# Shaping a nanobody against an F420-dependent NADP oxidoreductase

The target is an F420-dependent NADP oxidoreductase from Actinomyces, or possibly one domain of it: MSGVERAANTPVRRAAVIGSGAWGTTFASLLAQAGTPTTIWARRREVADEINAGTNERYVPGHRLPSGLEATTDLTGAVKGAGVVVVAVPSQEAEGGPGTRPKHAG

The starting binder is a nanobody (VHH): QVQLQESGGGLVQPGGSLRLSCAASGTTFNFLNMGWYRQAPGKERELVASIFLGTPPKYAESVEGRFTISRDNVKNTLYLQMNSLKPEDTAMYYCRDIIFDSWGQGTQVTVSS

In silico complex, binder last:
Amino acid sequence: MSGVERAANTPVRRAAVIGSGAWGTTFASLLAQAGTPTTIWARRREVADEINAGTNERYVPGHRLPSGLEATTDLTGAVKGAGVVVVAVPSQEAEGGPGTRPKHAG
Amino acid sequence: QVQLQESGGGLVQPGGSLRLSCAASGTTFNFLNMGWYRQAPGKERELVASIFLGTPPKYAESVEGRFTISRDNVKNTLYLQMNSLKPEDTAMYYCRDIIFDSWGQGTQVTVSS
């Protein structure tokens, strides 16, 4: 009882954004600027590492990402405990987990 | 689908000014993540100025202090004010919506005596 009531009376704690492309990174950044701690899930470790270092040059060229934004390749960890989850990937990536491959991956 | 159309290019003398416009139609996100790029003959396209959310715009070092990017969300138009133009600013200028990866057709800027 108390855990649910505490959550209902608390501002949205953390958001999760599933996808690290232009839309996902832009929307996650908007949430972080508004004061919502936000975790981006990225399929690729190098992308998550770049975002954690404060940039995503492919999709936010020339800008630093706002504070309050972090990235992970751990989908379960990104979603666990999030007050809201935003899906920002093509449906093919959203099926994803180990063993799902894009058509064009070599 | 976003359609972008640049205008405002032309021939100008060194030291002169031009204002480029990029009119957007179709689906937009109020220019949340946009850029101006340019491509000189024989060179690769380069980012000149970018807007990301409500943060201060960013500029290539070669144009900082001379160019200003801005937007008018009522008119769905992105602007590039170019002052103190130099011959090396000669290029085709393109507007890009990074979220949709959409490009305009470009507008030519030529800076020559």
């Amino acid at each position: 009882m108390s855990g649910v009531e505490r959550a209902a009376n608390t501002p949205v704690r953390r958001a999760a954004v599933i996808g690290s492309g232009a839309w996902g990174t832009t929307f996650a950044s908007l949430l972080a600027q508004a004061g919502t701690p936000t975790t981006i899930w990225a399929r690729r470790r190098e992308v998550a590492d770049e975002i954690n270092a404060g940039t995503n040059e492919r999709y936010v060229p020339g800008h630093r990402l706002p504070s309050g934004l972090e990235a992970t390749t751990d989908l379960t960890g990104a979603v666990k405990g999030a007050g809201v989850v935003v899906v920002a990937v093509p449906s093919q990536e959203a099926e994803g987990g180990p063993g799902t491959r894009p058509k064009h991956a070599g | 689908q976003v359609q972008l159309q640049e205008s405002g290019g032309g021939l100008v003398q060194p030291g002169g000014s031009l204002r480029l416009s990029c009119a957007a139609s179709g689906t937009t996100f109020n220019f949340l993540n946009m850029g101006w790029y340019r491509q000189a003959p024989g060179k690769e396209r380069e980012l000149v100025a970018s807007i990301f959310l409500g943060t201060p715009p960013k500029y290539a070092e070669s144009v900082e202090g001379r160019f200003t990017i801005s937007r008018d969300n009522v008119k769905n138009t992105l602007y590039l004010q170019m002052n103190s133009l130099k011959p090396e600013d000669t290029a085709m200028y393109y507007c890009r919506d990074i979220i949709f990866d959409s490009w305009g057709q470009g507008t030519q800027v030529t800076v020559s005596s």

Residues are numbered sequentially along each chain, not by an antibody scheme. Every structure and binding outcome here is a prediction from a modelled complex, and none has been measured.

## The site

The target offers a helical face, including Trp23, Thr26, Phe27, Ser29, Leu30 and Gln33, beside a loop running from Tyr59 to Pro66.

In the starting binder's CDR1, Phe29 lies against target Trp23 and Leu32 against Thr26, while Asn33 hydrogen-bonds to Thr26 and the backbone of Tyr59. In CDR2, Ser50 and Lys58 meet the target loop, Leu53 meets the helix, and Phe52 spans the two. In CDR3, Ile98 rests on target Tyr59 and Pro61, and Ile99 on Trp23 and Thr26. The binder's framework residue Leu47 also touches Pro61.

Each trial mutates the reference, meaning the best design so far, and is compared with it. At first the reference is the starting nanobody.

## CDR2 between the helix and the loop

Trial 1 mutates binder phenylalanine 52 to leucine, and versus the reference this variant is probably a much weaker binder. Phe52 lies against the target's Thr26 and Ser29 on the helix and Val60, His63 and Leu65 on the loop. With leucine, the model finds no reliable placement for the nanobody. Leucine is still hydrophobic, so the likely loss is the broad, flat ring that bridges both surfaces.

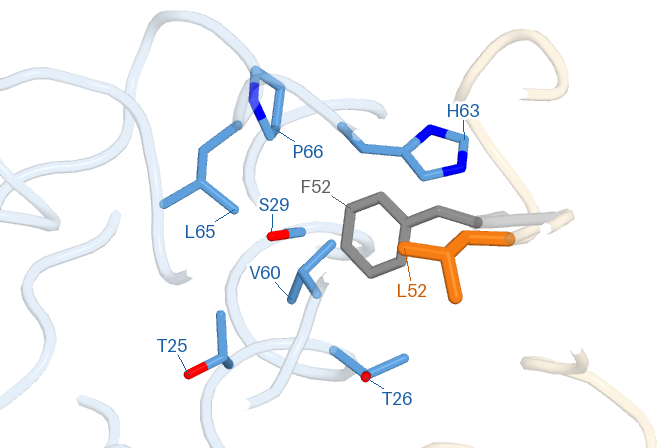
Phenylalanine 52 to leucine, overlaid on the reference pose near target Thr26, Ser29, Val60, His63 and Leu65, with the old side chain gray, the new one orange and target residues blue. Here and below, any dashes link polar atoms that lie close in one sampled model; some don't hold up in repeat predictions, and the text doesn't count them.

In trial 2, if binder leucine 53 is changed to isoleucine, binding is likely to be far poorer. Leu53 nestles against target Ser29, Leu30 and Gln33. Ile53 keeps Leu30 and makes a backbone hydrogen bond to Gln33, but its side chain no longer rests on Ser29 or Gln33. The two amino acids are isomers, so shape is the likely cause: isoleucine branches right beside the backbone.

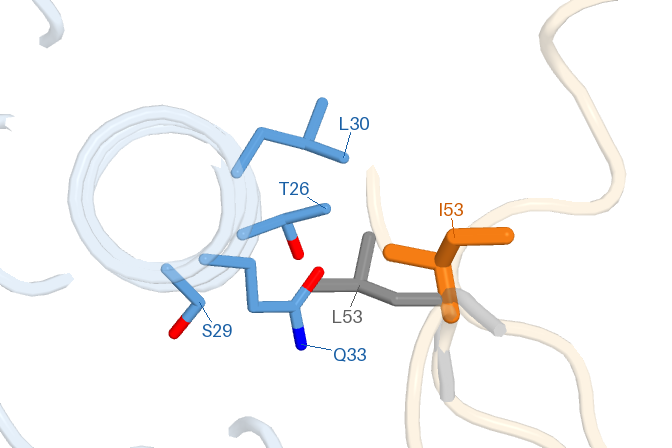
Leucine 53 to isoleucine, with target Ser29, Leu30 and Gln33.

In trial 3, mutating binder serine 50 to threonine is predicted to leave binding about unchanged. Ser50 hydrogen-bonds to the backbone of target Pro61, and to His63 through both backbone and side chain. Thr50 simply leans against His63, and that contact may offset the lost bonds. A tie does not replace the reference, so serine stays.

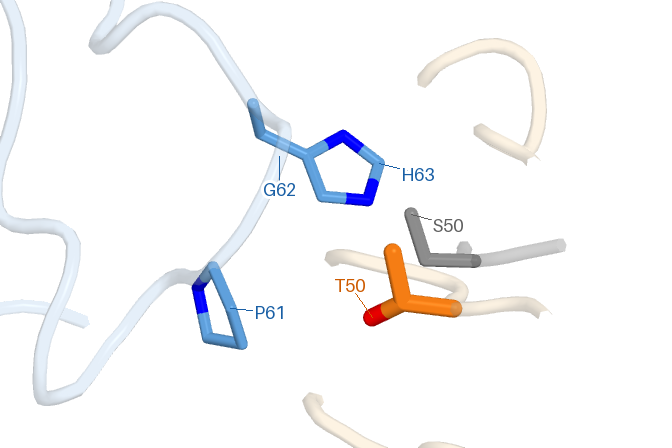
Serine 50 to threonine, with target Pro61, Gly62 and His63.

Trial 4 takes binder serine 50 to phenylalanine, and according to the prediction this variant binds far worse than the reference. The hydrogen bonds to target Pro61 and His63 give way to an uncertain complex. Serine sits close against the target loop, where there is probably no room for an aromatic ring.

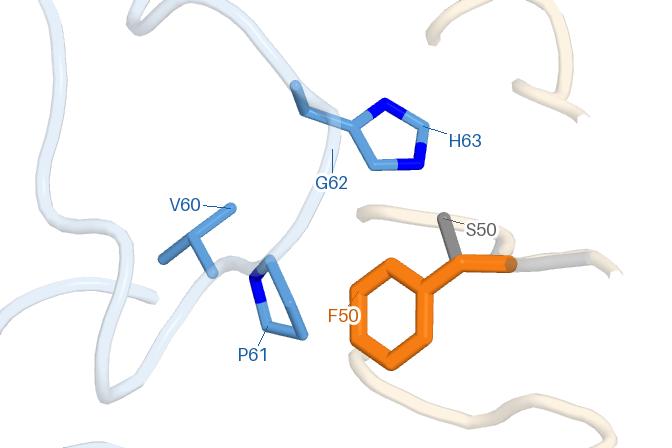
Serine 50 to phenylalanine, overlaid on the reference pose beside target Val60 to His63.

Trial 5 mutates binder leucine 53 to glycine, giving what is probably a weaker binder than the reference. Gly53 only grazes target Leu30, and the contacts with Ser29 and Gln33 disappear. The binder's Leu32 now reaches Leu30, which may soften the loss. Glycine costs less than isoleucine did, suggesting that an ill-fitting side chain can be worse here than none.

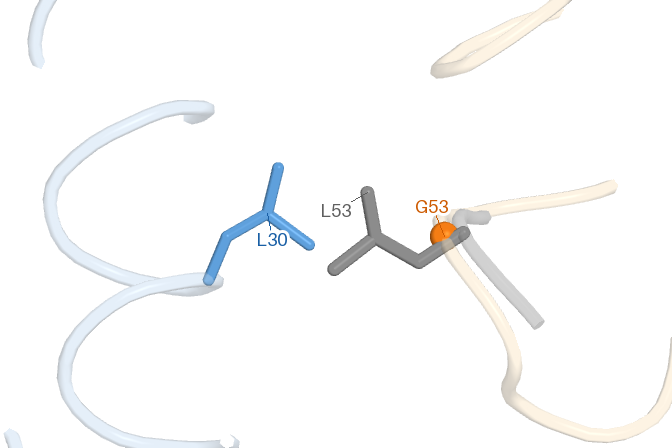
Leucine 53 to glycine, with the earlier binder overlaid on the new pose beside target Leu30.

In trial 6, if binder serine 50 becomes alanine, binding is likely to be much poorer. Alanine lacks the hydroxyl that serine offers the target's Pro61 to His63 stretch, and no dependable binding mode emerges. Crowding cannot explain this, since alanine is smaller. It may be that alanine supplies neither serine's polar contacts nor threonine's extra bulk against His63.

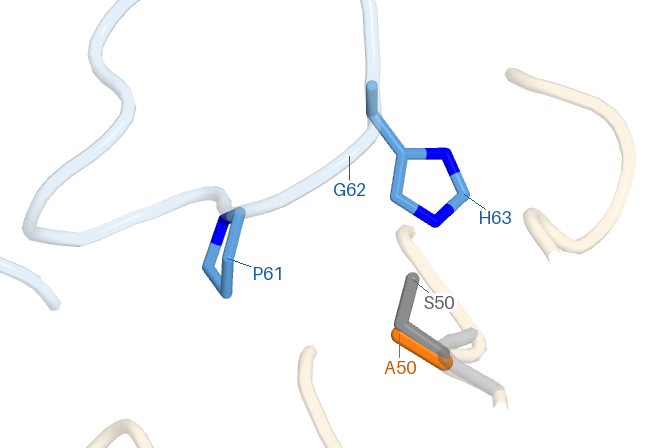
Serine 50 to alanine, overlaid on the reference pose beside target Pro61, Gly62 and His63.

In trial 7, mutating binder phenylalanine 52 to methionine is predicted to weaken binding greatly. The ring's contacts across the target's helix and loop are replaced by a complex the model cannot settle. Methionine is long and nonpolar, but its flexible chain is apparently a poor substitute for a rigid ring.

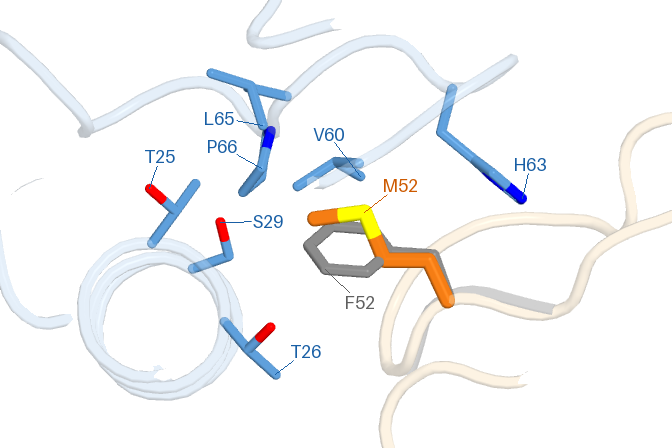
Phenylalanine 52 to methionine, overlaid on the reference pose near target Thr26, Ser29, Val60, His63 and Leu65.

Trial 8 changes binder serine 50 to glutamate, and the prediction has this variant binding far worse than the reference. Where serine bonded to target Pro61 and His63, there is now no trustworthy arrangement. Polarity alone seems insufficient: glutamate is longer, and its charged group cannot donate a hydrogen bond to a backbone carbonyl as a hydroxyl can.

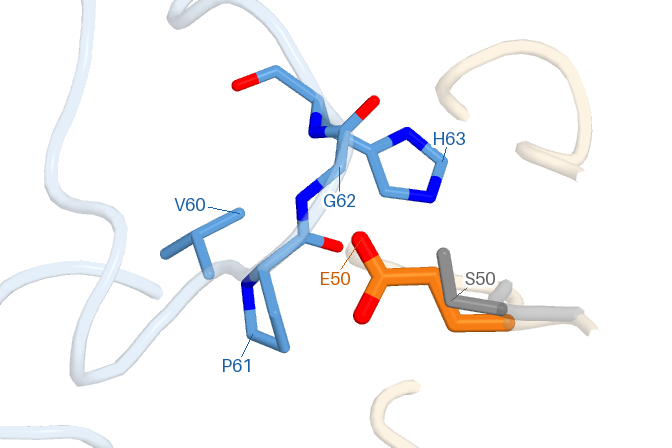
Serine 50 to glutamate, overlaid on the reference pose beside target Val60 to His63.

## CDR2 around target His63

Trial 9 mutates binder threonine 55 to glutamine, and versus the reference this variant is probably the stronger binder. Thr55 only brushes target Gln33 and His63. Gln55 lies along His63, hydrogen-bonds to it, and also bonds to the backbone of Arg64. The longer side chain seems to bring its amide, both a donor and an acceptor, within reach of the loop. This variant becomes the reference, and Gln55 is carried forward.

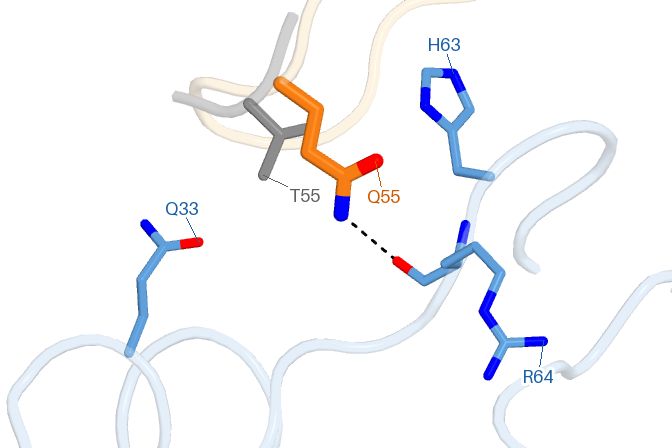
Threonine 55 to glutamine, with target Gln33, His63 and Arg64.

In trial 10, if binder phenylalanine 52 is changed to serine, binding is likely to be far poorer. The model no longer places the nanobody with any assurance. A small polar side chain presumably leaves empty the space the ring filled among target Thr26, Ser29, Val60, His63 and Leu65.

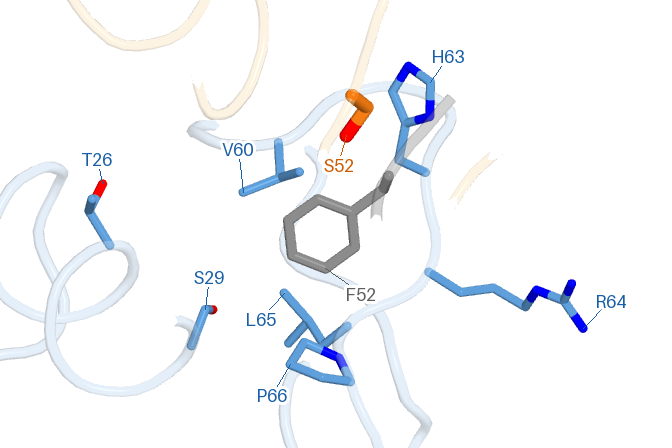
Phenylalanine 52 to serine, with target Thr26, Ser29, Val60, His63 and Leu65.

Trial 11 repeats binder phenylalanine 52 to leucine, now with Gln55 present, and the mutation is predicted to weaken binding sharply. Once more, losing the ring's bridge from helix to loop leaves the complex ill-defined. The added hydrogen bonds at position 55 apparently cannot compensate.

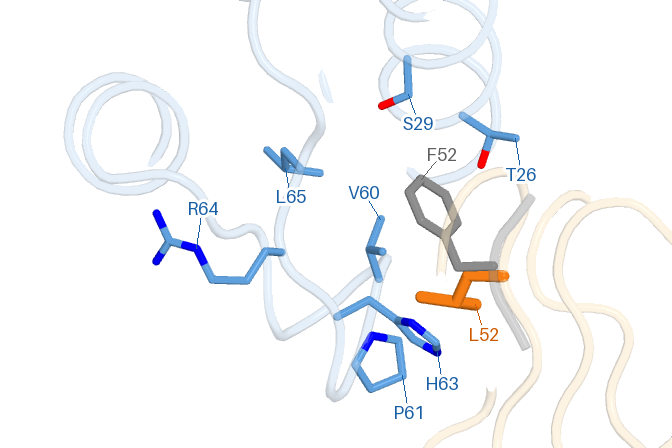
Phenylalanine 52 to leucine, overlaid on the reference pose near target Thr26, Ser29, Val60, His63 and Leu65.

## CDR1 along the helix

Trial 12 mutates binder asparagine 33 to serine, and according to the prediction this variant binds much worse than the reference. Asn33 hydrogen-bonds to target Thr26 and the backbone of Tyr59, linking helix and loop. Ser33 makes no lasting contact with the target. Although it is also polar, serine is probably too short to span that gap.

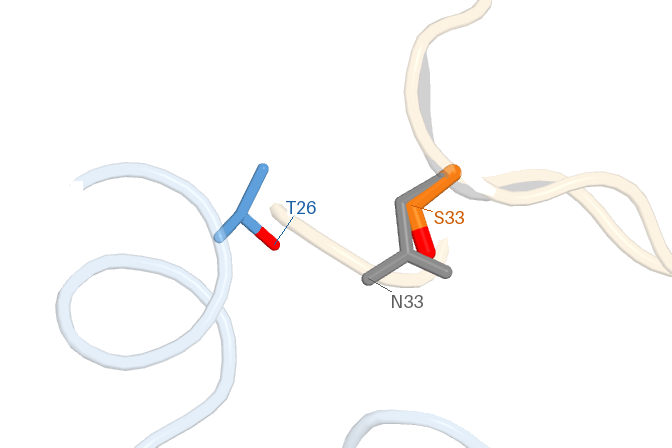
Asparagine 33 to serine, with the earlier binder overlaid on the new pose beside target Thr26.

Trial 13 changes binder phenylalanine 29 to tyrosine, and the variant is probably about as good a binder as the reference. In the current reference, Phe29 makes only glancing contact with target Trp23, whereas Tyr29 rests against it more fully. The closer contact brings no clear predicted gain, suggesting that either ring will serve. Phe29 is kept.

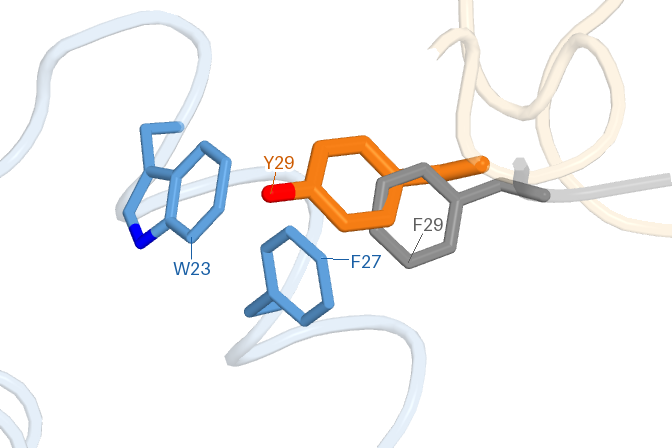
Phenylalanine 29 to tyrosine, with target Trp23 and Phe27.

## Across the CDR2 face

In trial 14, if binder isoleucine 51 becomes valine, binding is likely to be comparable. Both residues merely skim target His63. Valine keeps the branched, hydrophobic character with one carbon fewer, which this position appears to tolerate. The reference retains Ile51.

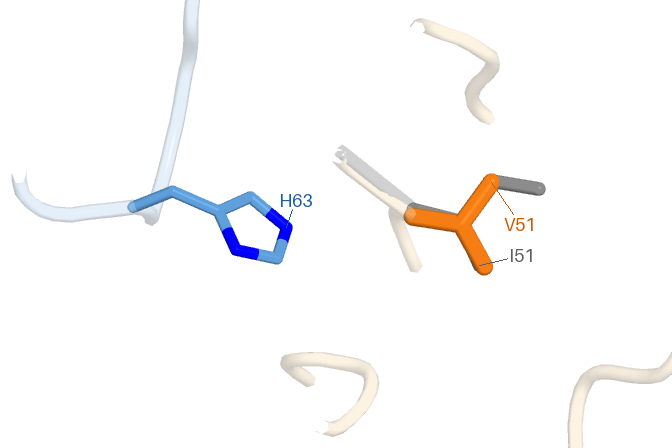
Isoleucine 51 to valine, with target His63.

In trial 15, mutating binder leucine 53 to aspartate is predicted to weaken binding severely. Leucine's fit against target Ser29, Leu30 and Gln33 gives way to an unresolved complex. Aspartate branches at the same carbon as leucine, but a carboxylate would probably pay heavily to shed its water beside the nonpolar Leu30.

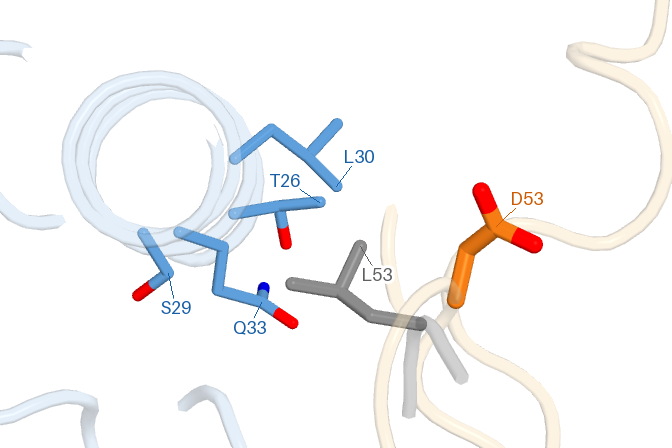
Leucine 53 to aspartate, with target Ser29, Leu30 and Gln33.

Trial 16 takes binder glutamine 55 to arginine, and the model has this variant binding worse than the reference. Arg55 hydrogen-bonds to target Gln33 and lies against Pro66, giving up glutamine's hold on His63 and the Arg64 backbone. The new contacts seem to be worth less than the old. Arginine may be too long for the loop's hydrogen bonds, and its positive charge may be unwelcome near Arg64.

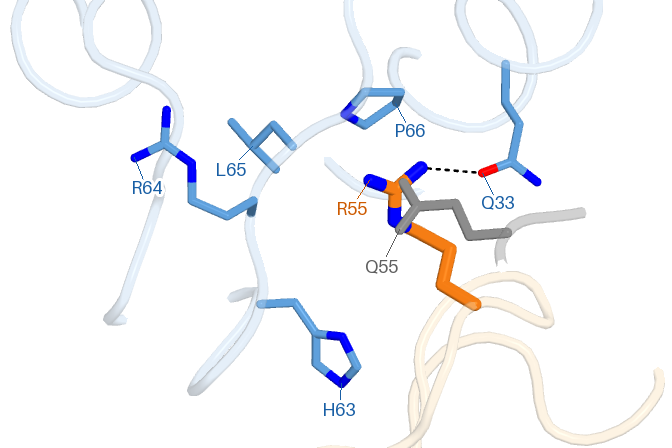
Glutamine 55 to arginine, with target Gln33, His63, Arg64 and Pro66.

Trial 17 mutates binder phenylalanine 52 to tyrosine, and versus the reference this variant is probably the weaker binder. Tyr52 still meets target Thr26, Ser29, Val60 and His63, and it adds hydrogen bonds to Ser29 and the backbone of Thr25, but it loses Leu65. Accommodating the hydroxyl may shift the ring off that hydrophobic partner. The penalty is milder than for leucine, methionine or serine, consistent with a need for an aromatic ring.

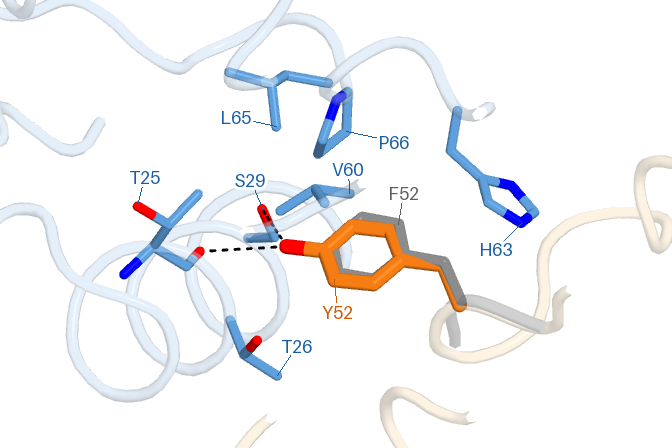
Phenylalanine 52 to tyrosine, with target Thr25, Thr26, Ser29, Val60, His63 and Leu65.

## CDR3 at the helix and CDR2 at the loop

In trial 18, if binder isoleucine 99 is changed to methionine, binding is likely to be better. Met99 keeps the contacts with target Trp23 and Thr26, extends to Phe27, and forms a backbone-to-backbone hydrogen bond with Trp23. Its longer, unbranched chain probably settles more easily among the aromatic rings. Neighbouring binder residues adjust too: Phe100 comes against Trp23, and Asn33 closes in on Thr26 as Phe52 leaves it. This variant becomes the reference, carrying both Gln55 and Met99.

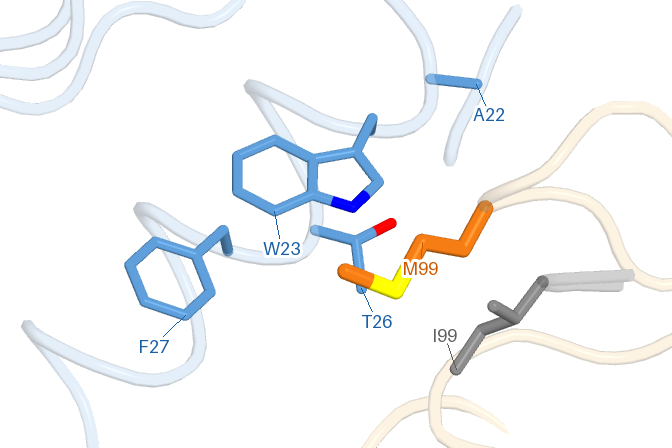
Isoleucine 99 to methionine, with target Trp23, Thr26 and Phe27.

In trial 19, mutating binder isoleucine 51 to aspartate is predicted to weaken binding greatly. Like isoleucine, Asp51 scarcely meets target His63, so the contacts do not explain the result. This position usually faces a nanobody's core, where valine would fit but a charge could disturb the support for CDR2.

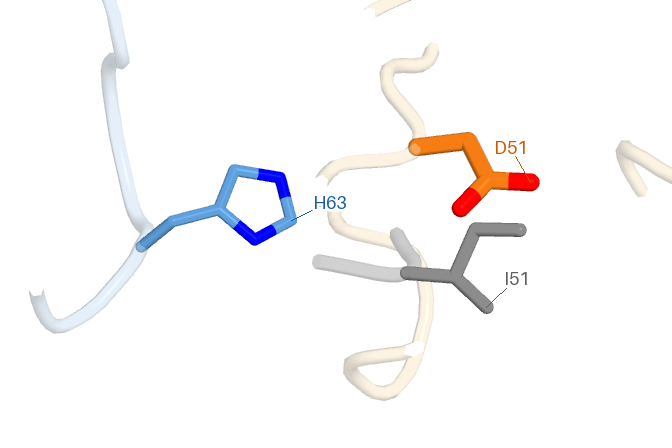
Isoleucine 51 to aspartate, with target His63.

## The resulting complex

The best design overall combines threonine 55 to glutamine with isoleucine 99 to methionine. It is predicted to bind far better than the starting nanobody, and its interface is modelled with confidence.

Its sequence is: QVQLQESGGGLVQPGGSLRLSCAASGTTFNFLNMGWYRQAPGKERELVASIFLGQPPKYAESVEGRFTISRDNVKNTLYLQMNSLKPEDTAMYYCRDIMFDSWGQGTQVTVSS

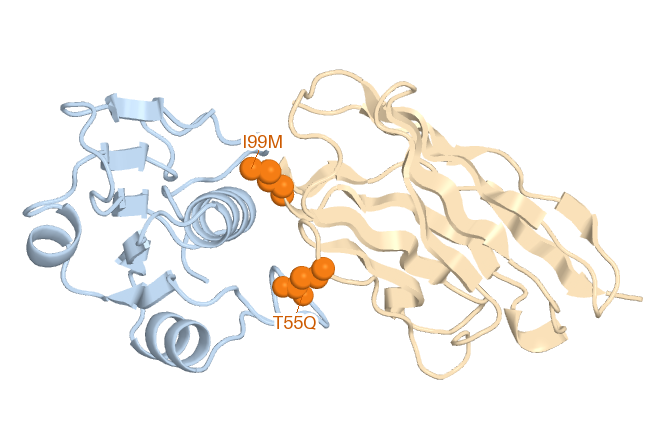
The whole final complex, with the target pale blue, the binder pale orange, and the mutated side chains Gln55 and Met99 as orange spheres.

## What this target wants from a binder

The predictions favor a binder that holds the helix and the neighbouring loop together. At the centre they favor phenylalanine at binder position 52, against target Ser29, Val60, His63 and Leu65, and asparagine at 33, linking Thr26 to the Tyr59 backbone.

On the helix, they favor leucine at binder position 53 against target Leu30 and its neighbours, and methionine at 99 across Trp23, Thr26 and Phe27. On the loop, they favor a small hydroxyl-bearing residue at 50, either serine or threonine, and glutamine at 55 for hydrogen bonds to His63 and the Arg64 backbone. Position 29 accepts phenylalanine or tyrosine, and position 51 isoleucine or valine.

The predictions argue against acidic residues at binder positions 50, 51 and 53, a bulky ring or alanine at 50, serine at 33, and arginine at 55. They also disfavor isoleucine or glycine at 53 and every replacement tried at 52. Here a precise fit appears to matter more than chemical resemblance, and an added hydrogen bond may not repay the contact it displaces.